# Side-chain changes in a minibinder against a polymerase beta nucleotidyltransferase domain-containing protein

The target is a polymerase beta nucleotidyltransferase domain-containing protein.

Target sequence: MITKNNTIKVMEFFLKYPERKFHLRELERLTKLSLPAVKNIVKKLEKEHLLKSKKSKILTSIYAIRNKKFIQLKRSYNIYTLFSVGFIDYLRDIYEEPEAIILFGSYSKGEDISISDIDIAIINSNHKEINYTIFERKLSRKITIYEIQLKKTEKDFLNTLANGIVMNGYLKILK

Starting binder sequence: SSSEEIEKAEKRKKRELKKLEKLVEKVKKKMEEEGSDEDEDRILDLAIEKKEELKRTGDPQIYREAEHLLQMLLQ

Structure prediction before any mutation:
């Protein structure tokens, strides 16, 4: 597995909780980095236009800037994390090589917030009873699985799937 | 789905949009009276974007997301 650097350790809290404010000492505790290290990382991320800090006499509060750069980084992080925790491989194995595994919804767009579901479609496969609680814990998100038969799917939902991300397999809408 | 299920979904969507519109107005009034900072403006903008997405999709998850953001601003 790729080792996370300290910048990612800090940034992950804003990627997982993009709607939250965090205090510097809170980030120190959560990341287990020194306060000077956290301050330097936050300053770097502010320079990159990913975070903003607001100082008061008592507290420094940090929040994410929801710009195009942040959203694109968050999409990449979301995809990486699904692979990194082994969830895509797990789905491929349990569904016995489904035709496709599609990520869709807000998580696929980097537009999710902390209470959003991760929406996954399993294409043209049989029903399976799945316990994915351990993955929900690792991802800090609820997971919703949609077992889809393409031939029986309405055009509006086919458009939704077509604008999703093929995590595994091949989405064949025509022929 | 049945005609009855479609009608129920449309009624839910209409209720949810009406509730979000009321929450947005309540938040805007609070922010006008008390002032707002850049982060609060960002959260309101995101909630409004989610409300517009609900109009297009009717997805109850989008309603929950928008409501959550607006309730954060009302605390």
């Amino acid at each position: 597995m790729i080792t996370k650097n300290n910048t990612i350790k800090v940034m992950e809290f804003f990627l997982k909780y993009p709607e939250r404010k965090f205090h510097l000492r809170e980030l120190e505790r959560l990341t287990k980095l020194s306060l000077p290290a956290v301050k330097n990382i936050v300053k770097k991320l502010e320079k990159e236009h990913l975070l903003k800090s607001k100082k008061s006499k008592i507290l420094t509060s940090i929040y994410a800037i929801r710009n195009k750069k942040f959203i694109q980084l968050k999409r990449s992080y979301n995809i990486y994390t699904l692979f990194s925790v082994g969830f895509i491989d797990y789905l491929r194995d349990i569904y016995e090589e489904p035709e496709a595994i599609i990520l869709f919804g807000s998580y696929s767009k980097g537009e999710d917030i902390s209470i959003s579901d991760i929406d996954i479609a399993i294409i043209n496969s049989n029903h399976k009873e799945i316990n994915y609680t351990i993955f929900e814990r690792k991802l800090s998100r609820k997971i919703t699985i949609y077992e889809i038969q393409l031939k029986k799917t309405e055009k509006d939902f086919l458009n939704t799937l077509a604008n999703g991300i093929v995590m595994n397999g091949y989405l064949k809408i025509l022929k | 789905s049945s005609s009855e299920e479609i009608e129920k979904a449309e009624k839910r969507k209409k209720r949810e949009l009406k509730k979000l519109e009321k929450l947005v107005e309540k938040v805007k009034k609070k922010m006008e009276e008390e002032g707002s900072d850049e982060d609060e403006d960002r959260i309101l903008d995101l909630a409004i974007e989610k409300k517009e997405e609900l109009k297009r999709t009717g997805d109850p998850q989008i309603y929950r997301e928008a409501e959550h953001l607006l309730q954060m601003l009302l605390q």

All structures and effects on binding described here are computed, not measured.

## Round 1

Binder aspartate 39, in helix 2, changes to valine. The aspartate forms a salt bridge with target Lys21 and rests against target Tyr63. Predicted binding is much weaker, and the change is dropped. The variant has no reliable placement, perhaps because short, branched valine gives up the charge without offering enough surface in return.

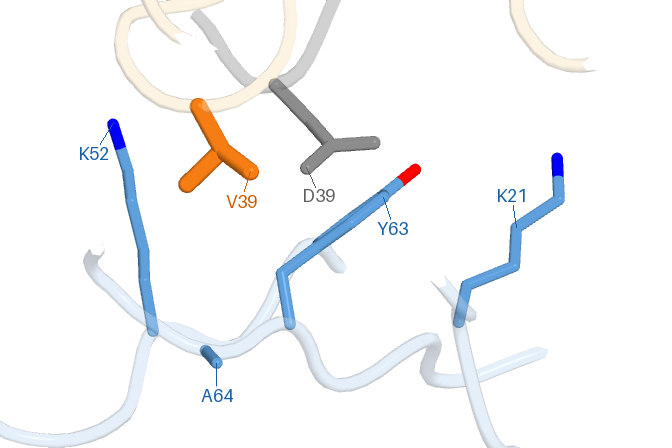
Aspartate 39 (gray) to valine (orange), with target residues including Lys21 and Tyr63 in blue. Each close-up shows one of several predicted models, with close polar atoms joined by dashes; the discussion ignores those that don't recur across predictions.

## Round 2

Binder glutamine 61, in helix 3, changes to histidine. The glutamine lies against target Ser116 and Asp117. The change is predicted to be very harmful and is discarded. The bound arrangement becomes uncertain; a rigid ring may fit this polar loop less readily than a flexible chain.

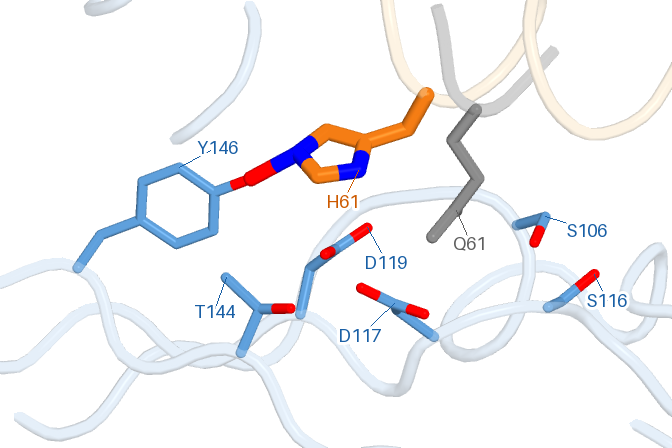
Glutamine 61 to histidine, near target Ser116, Asp117 and Asp119.

## Round 3

Binder glutamate 38, which pairs with target Lys52 from helix 2, changes to isoleucine. Predicted binding is weaker, so the parent sequence stays. No dependable complex emerges, but a branched hydrophobic group may sit poorly beside the lysine.

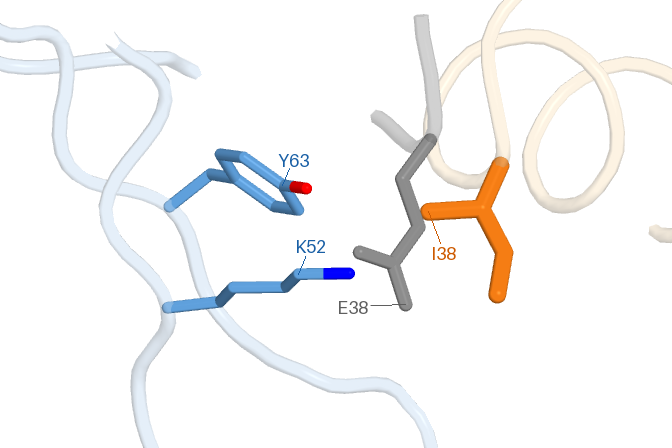
Glutamate 38 to isoleucine, beside target Lys52 and Tyr63.

## Round 4

Binder arginine 42, in helix 2, changes to glutamine. The arginine hydrogen-bonds to the backbone of target Pro18 and Ala64. The change is predicted to be helpful and enters the parent sequence. Gln42 bonds to the backbone of target Ala64 and Arg66 and nestles against target Ile65 and Arg66, although binder Gln61 loses contact with target Ser116. A neutral amide, able to donate and accept hydrogen bonds, probably suits this backbone while avoiding positive charge near Arg66.

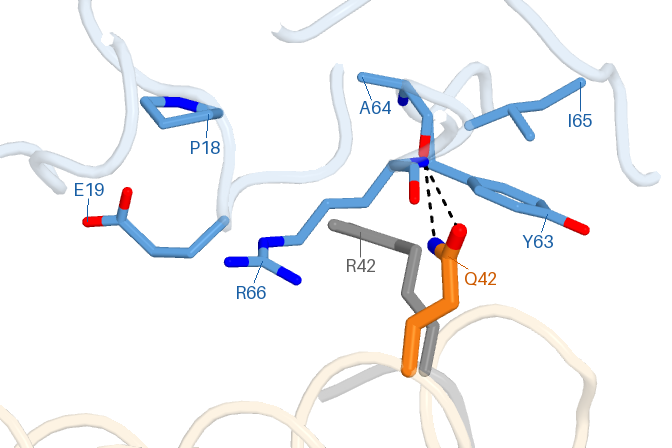
Arginine 42 to glutamine, with target Pro18, Ala64, Ile65 and Arg66.

## Round 5

Binder glutamine 42, bonded to the backbone of target Ala64 and Arg66, changes to valine. Predicted binding is far weaker, and glutamine stays. Val42 makes no consistent target contact, presumably because its side chain is short and cannot form hydrogen bonds.

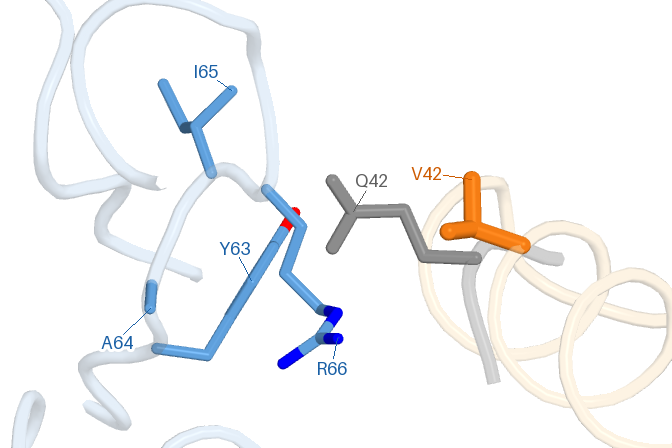
Glutamine 42 to valine, near target Ala64, Ile65 and Arg66.

## Round 6

Binder glutamate 65, in helix 3, changes to serine. The glutamate lies along target Ile113 and Ile115 and hydrogen-bonds to target Ser116. Predicted to be strongly harmful, the change is rejected. The binder cannot be placed with confidence; serine is polar but probably too short to reach Ser116.

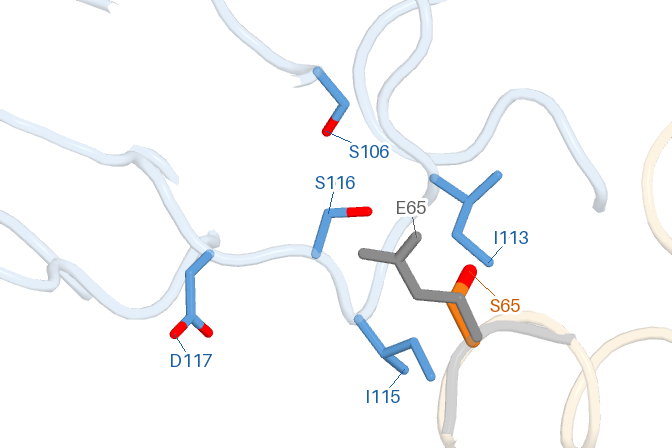
Glutamate 65 to serine, overlaid on the parent's pose, with target Ile113 and Ser116.

## Round 7

Binder leucine 69, which touches target Glu19 and Ile113 from helix 3, changes to isoleucine. Predicted binding is weaker, and leucine is retained. Ile69 keeps only the Ile113 contact, and binder Gln42 loses touch with target Ile65. Branching nearer the backbone seems to limit the side chain's reach.

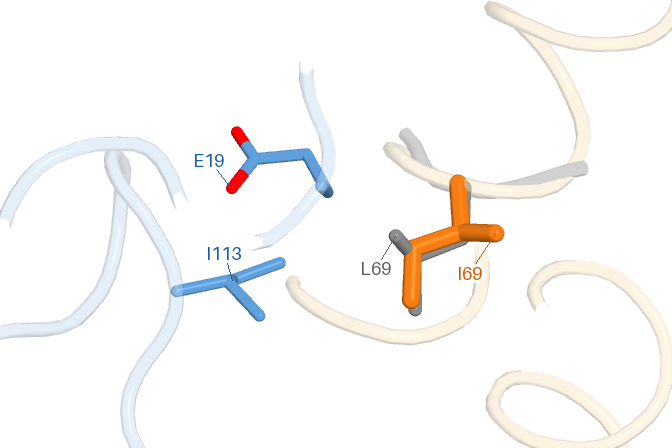
Leucine 69 to isoleucine, beside target Glu19 and Ile113.

## Round 8

Binder glutamate 65, in contact with target Ile113, Ile115 and Ser116, changes to tryptophan. Predicted binding is much weaker, so the parent sequence stands. The modelled complex is unreliable. The large ring may crowd the loop, and it cannot replace the carboxylate as a hydrogen-bond acceptor.

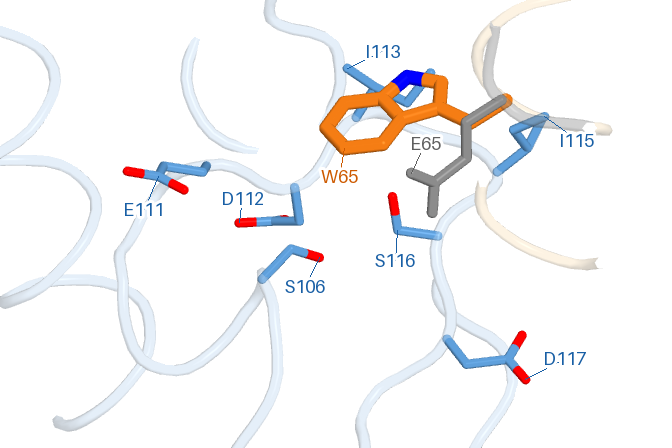
Glutamate 65 to tryptophan, overlaid on the parent's pose, with target Ile113, Ile115 and Ser116.

## Round 9

Binder glutamine 42 changes to lysine, replacing the amide that bonds to the backbone of target Ala64 and Arg66. This is predicted to be very harmful and is not kept. No clear binding mode results. Lysine brings positive charge near Arg66 and probably cannot span backbone groups as glutamine or arginine can.

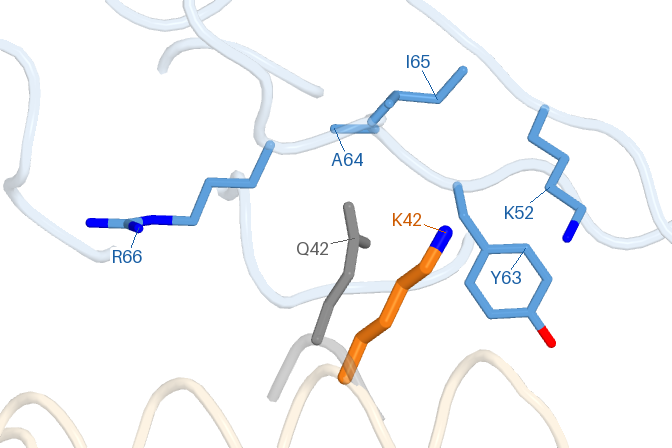
Glutamine 42 to lysine, near target Ala64 and Arg66.

## Round 10

Binder glutamate 65, the hydrogen-bond partner of target Ser116, changes to methionine. Predicted binding is far weaker, and glutamate remains. The variant's placement is uncertain, but because methionine has similar length, the result suggests that the carboxylate itself matters.

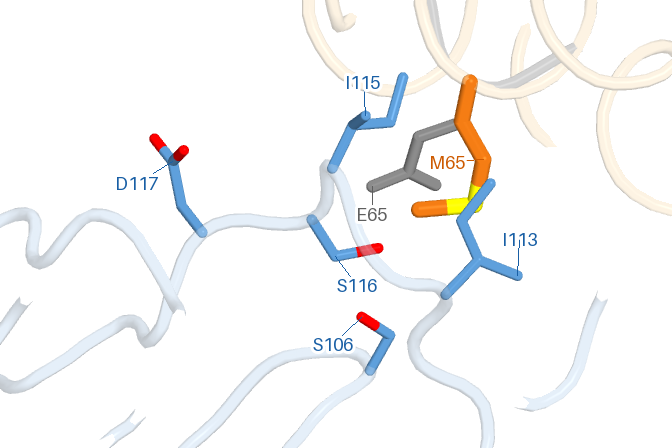
Glutamate 65 to methionine, overlaid on the parent's pose, with target Ser106 and Ser116.

## Round 11

Binder glutamate 49, in helix 2 and salt-bridged to target Arg66, changes to isoleucine. The change is predicted to be highly harmful and is set aside. There is no trustworthy bound structure to inspect, though losing the charge pair is a plausible cause.

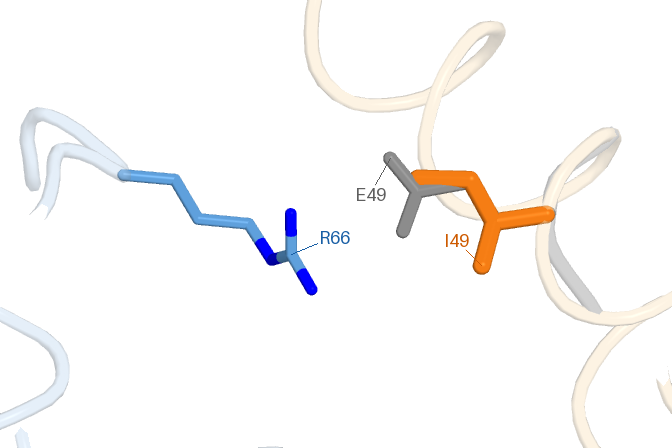
Glutamate 49 to isoleucine, overlaid on the parent's pose, with target Arg66.

## Round 12

Binder aspartate 39 changes to tyrosine. In the current parent, the aspartate pairs with target Lys21 and Lys54 and touches target Tyr63. Predicted binding is stronger, and the variant becomes the parent sequence. Tyr39 lies against target Lys21 and Tyr63 and hydrogen-bonds to the backbone of target Glu19. Its ring and hydroxyl apparently more than repay the lost salt bridges.

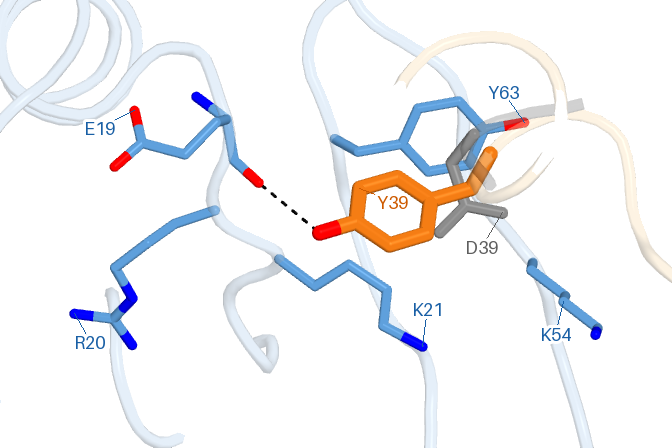
Aspartate 39 to tyrosine, with target Glu19, Lys21, Lys54 and Tyr63.

## Round 13

Binder glutamate 38, salt-bridged to target Lys52, changes to alanine. The change is predicted to be harmless but offers no clear gain, so it is not carried forward. Ala38 only grazes target Lys52 and Tyr63, suggesting that this salt bridge contributes little.

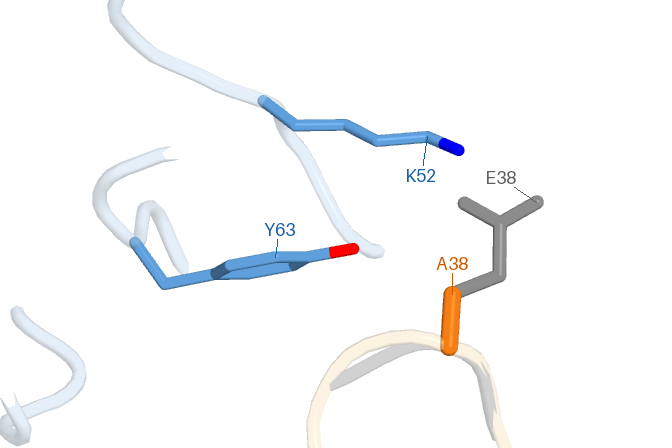
Glutamate 38 to alanine, beside target Lys52 and Tyr63.

## Round 14

Binder glutamine 61, now resting on target Asp117, changes to lysine. Predicted binding is about the same, and the parent sequence stays. Lys61 forms salt bridges with target Asp117 and Asp119 and a hydrogen bond to target Tyr146. Binder Glu65 gains packing against target Ser116, and binder Glu53 no longer approaches the like-charged target Glu111. These favorable-looking contacts do not explain the unchanged outcome.

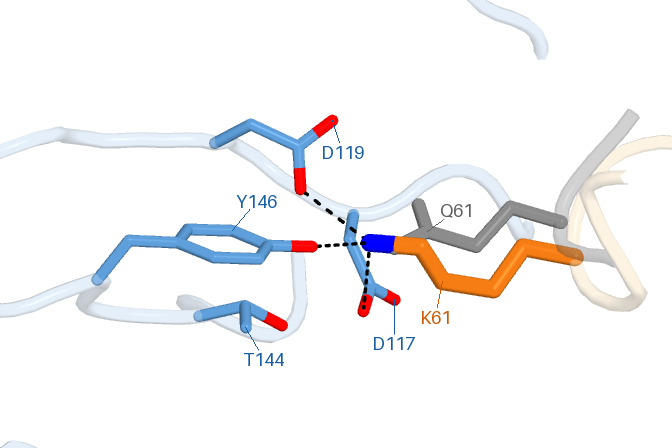
Glutamine 61 to lysine, with target Asp117, Asp119 and Tyr146.

## Round 15

Binder glutamine 61, touching target Asp117, changes to histidine, this time alongside binder Tyr39 and Gln42. The change is predicted to be harmful and is dropped. His61 only brushes target Asp117 and Tyr146, consistent with a need for the flexible reach that glutamine and lysine share.

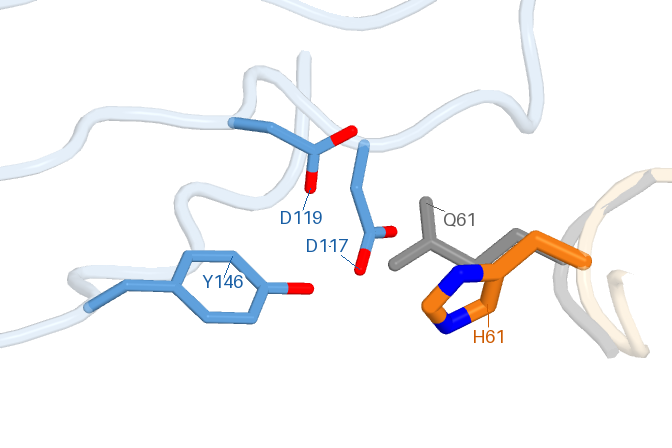
Glutamine 61 to histidine, near target Asp117 and Tyr146.

## Round 16

Binder glutamate 38, the partner of target Lys52, changes to tryptophan. Predicted binding is much weaker, and glutamate stays. Trp38 rests against target Lys52 and Tyr63, contacts that do not themselves explain the loss. With alanine tolerated and isoleucine disfavored, hydrophobic bulk is the likely difficulty.

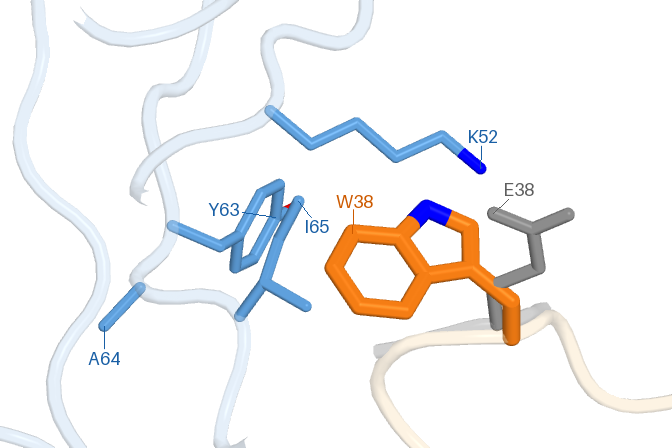
Glutamate 38 to tryptophan, beside target Lys52 and Tyr63.

## Round 17

Binder tyrosine 39 changes to leucine. The tyrosine contacts target Lys21 and Tyr63 and bonds to the target Glu19 backbone. Predicted binding is weaker, so tyrosine is kept. Leu39 preserves the packing but lacks the hydrogen bond. Binder Ile43 loses contact with target Glu19, while binder Glu38 gains packing against target Lys52. Leucine probably replaces only part of what the ring and hydroxyl supply.

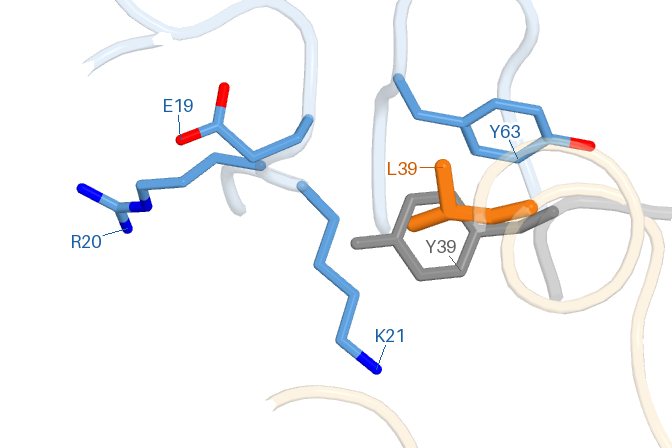
Tyrosine 39 to leucine, with target Glu19, Lys21 and Tyr63.

## Round 18

Binder leucine 46, which touches target Arg66 from helix 2, changes to tryptophan. The change is predicted to be helpful and is kept. Trp46 spreads across target Pro18, Glu19, Arg66 and Ile113. Binder Gln61 and Glu65 gain packing against target Ser116, and Glu65 adds a hydrogen bond to target Ser106. The broad ring likely fills space between target loops that leucine leaves open.

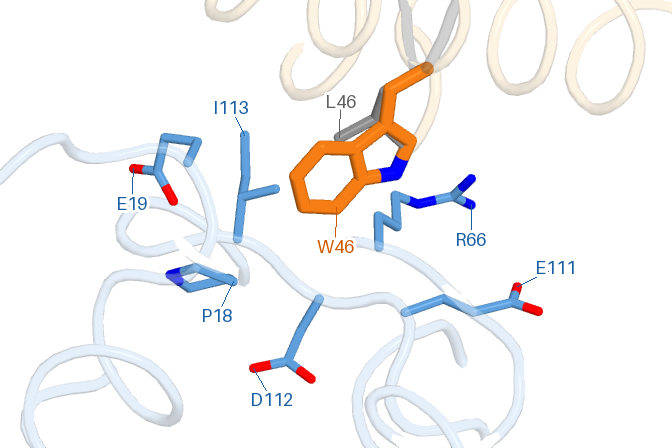
Leucine 46 to tryptophan, among target Pro18, Glu19, Arg66 and Ile113.

## Final design and predicted preferences

The best design in the series combines aspartate 39 to tyrosine, arginine 42 to glutamine and leucine 46 to tryptophan. Its predicted binding is far stronger than that of the starting binder, and its interface is modelled with confidence.

Final binder sequence: SSSEEIEKAEKRKKRELKKLEKLVEKVKKKMEEEGSDEYEDQILDWAIEKKEELKRTGDPQIYREAEHLLQMLLQ

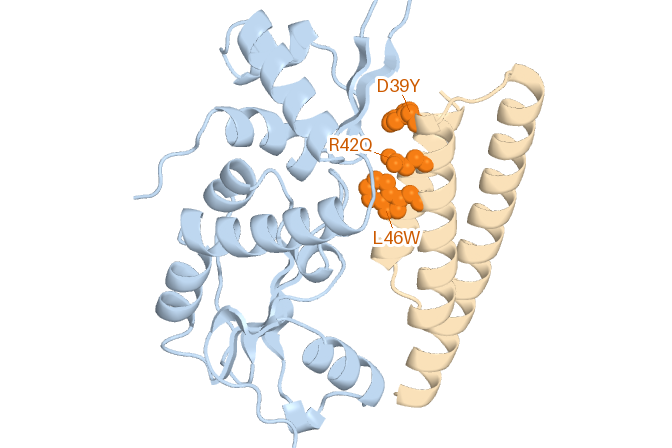
The final complex, with the target pale blue, the binder pale orange and side chains that differ from the start as orange spheres.

On binder helix 2, the predictions favor a hydroxyl-bearing aromatic ring at 39, against target Lys21 and Tyr63, and a neutral amide at 42, bonded to the backbone of target Ala64 and Arg66. They also favor a broad aromatic at 46 and an acidic residue at 49, opposite target Arg66.

On binder helix 3, they favor a long, flexible polar side chain at 61 near target Asp117, glutamate at 65 to engage target Ser106 and Ser116, and leucine at 69 to span target Glu19 and Ile113.

In the binder, the predictions argue against hydrophobic bulk at 38, valine or leucine in place of tyrosine at 39, valine or lysine at 42, isoleucine at 49 or 69, histidine at 61, and loss of the carboxylate at 65. Extra salt bridges alone do not ensure stronger predicted binding: the favored changes bond to the target's backbone or cover more of its surface.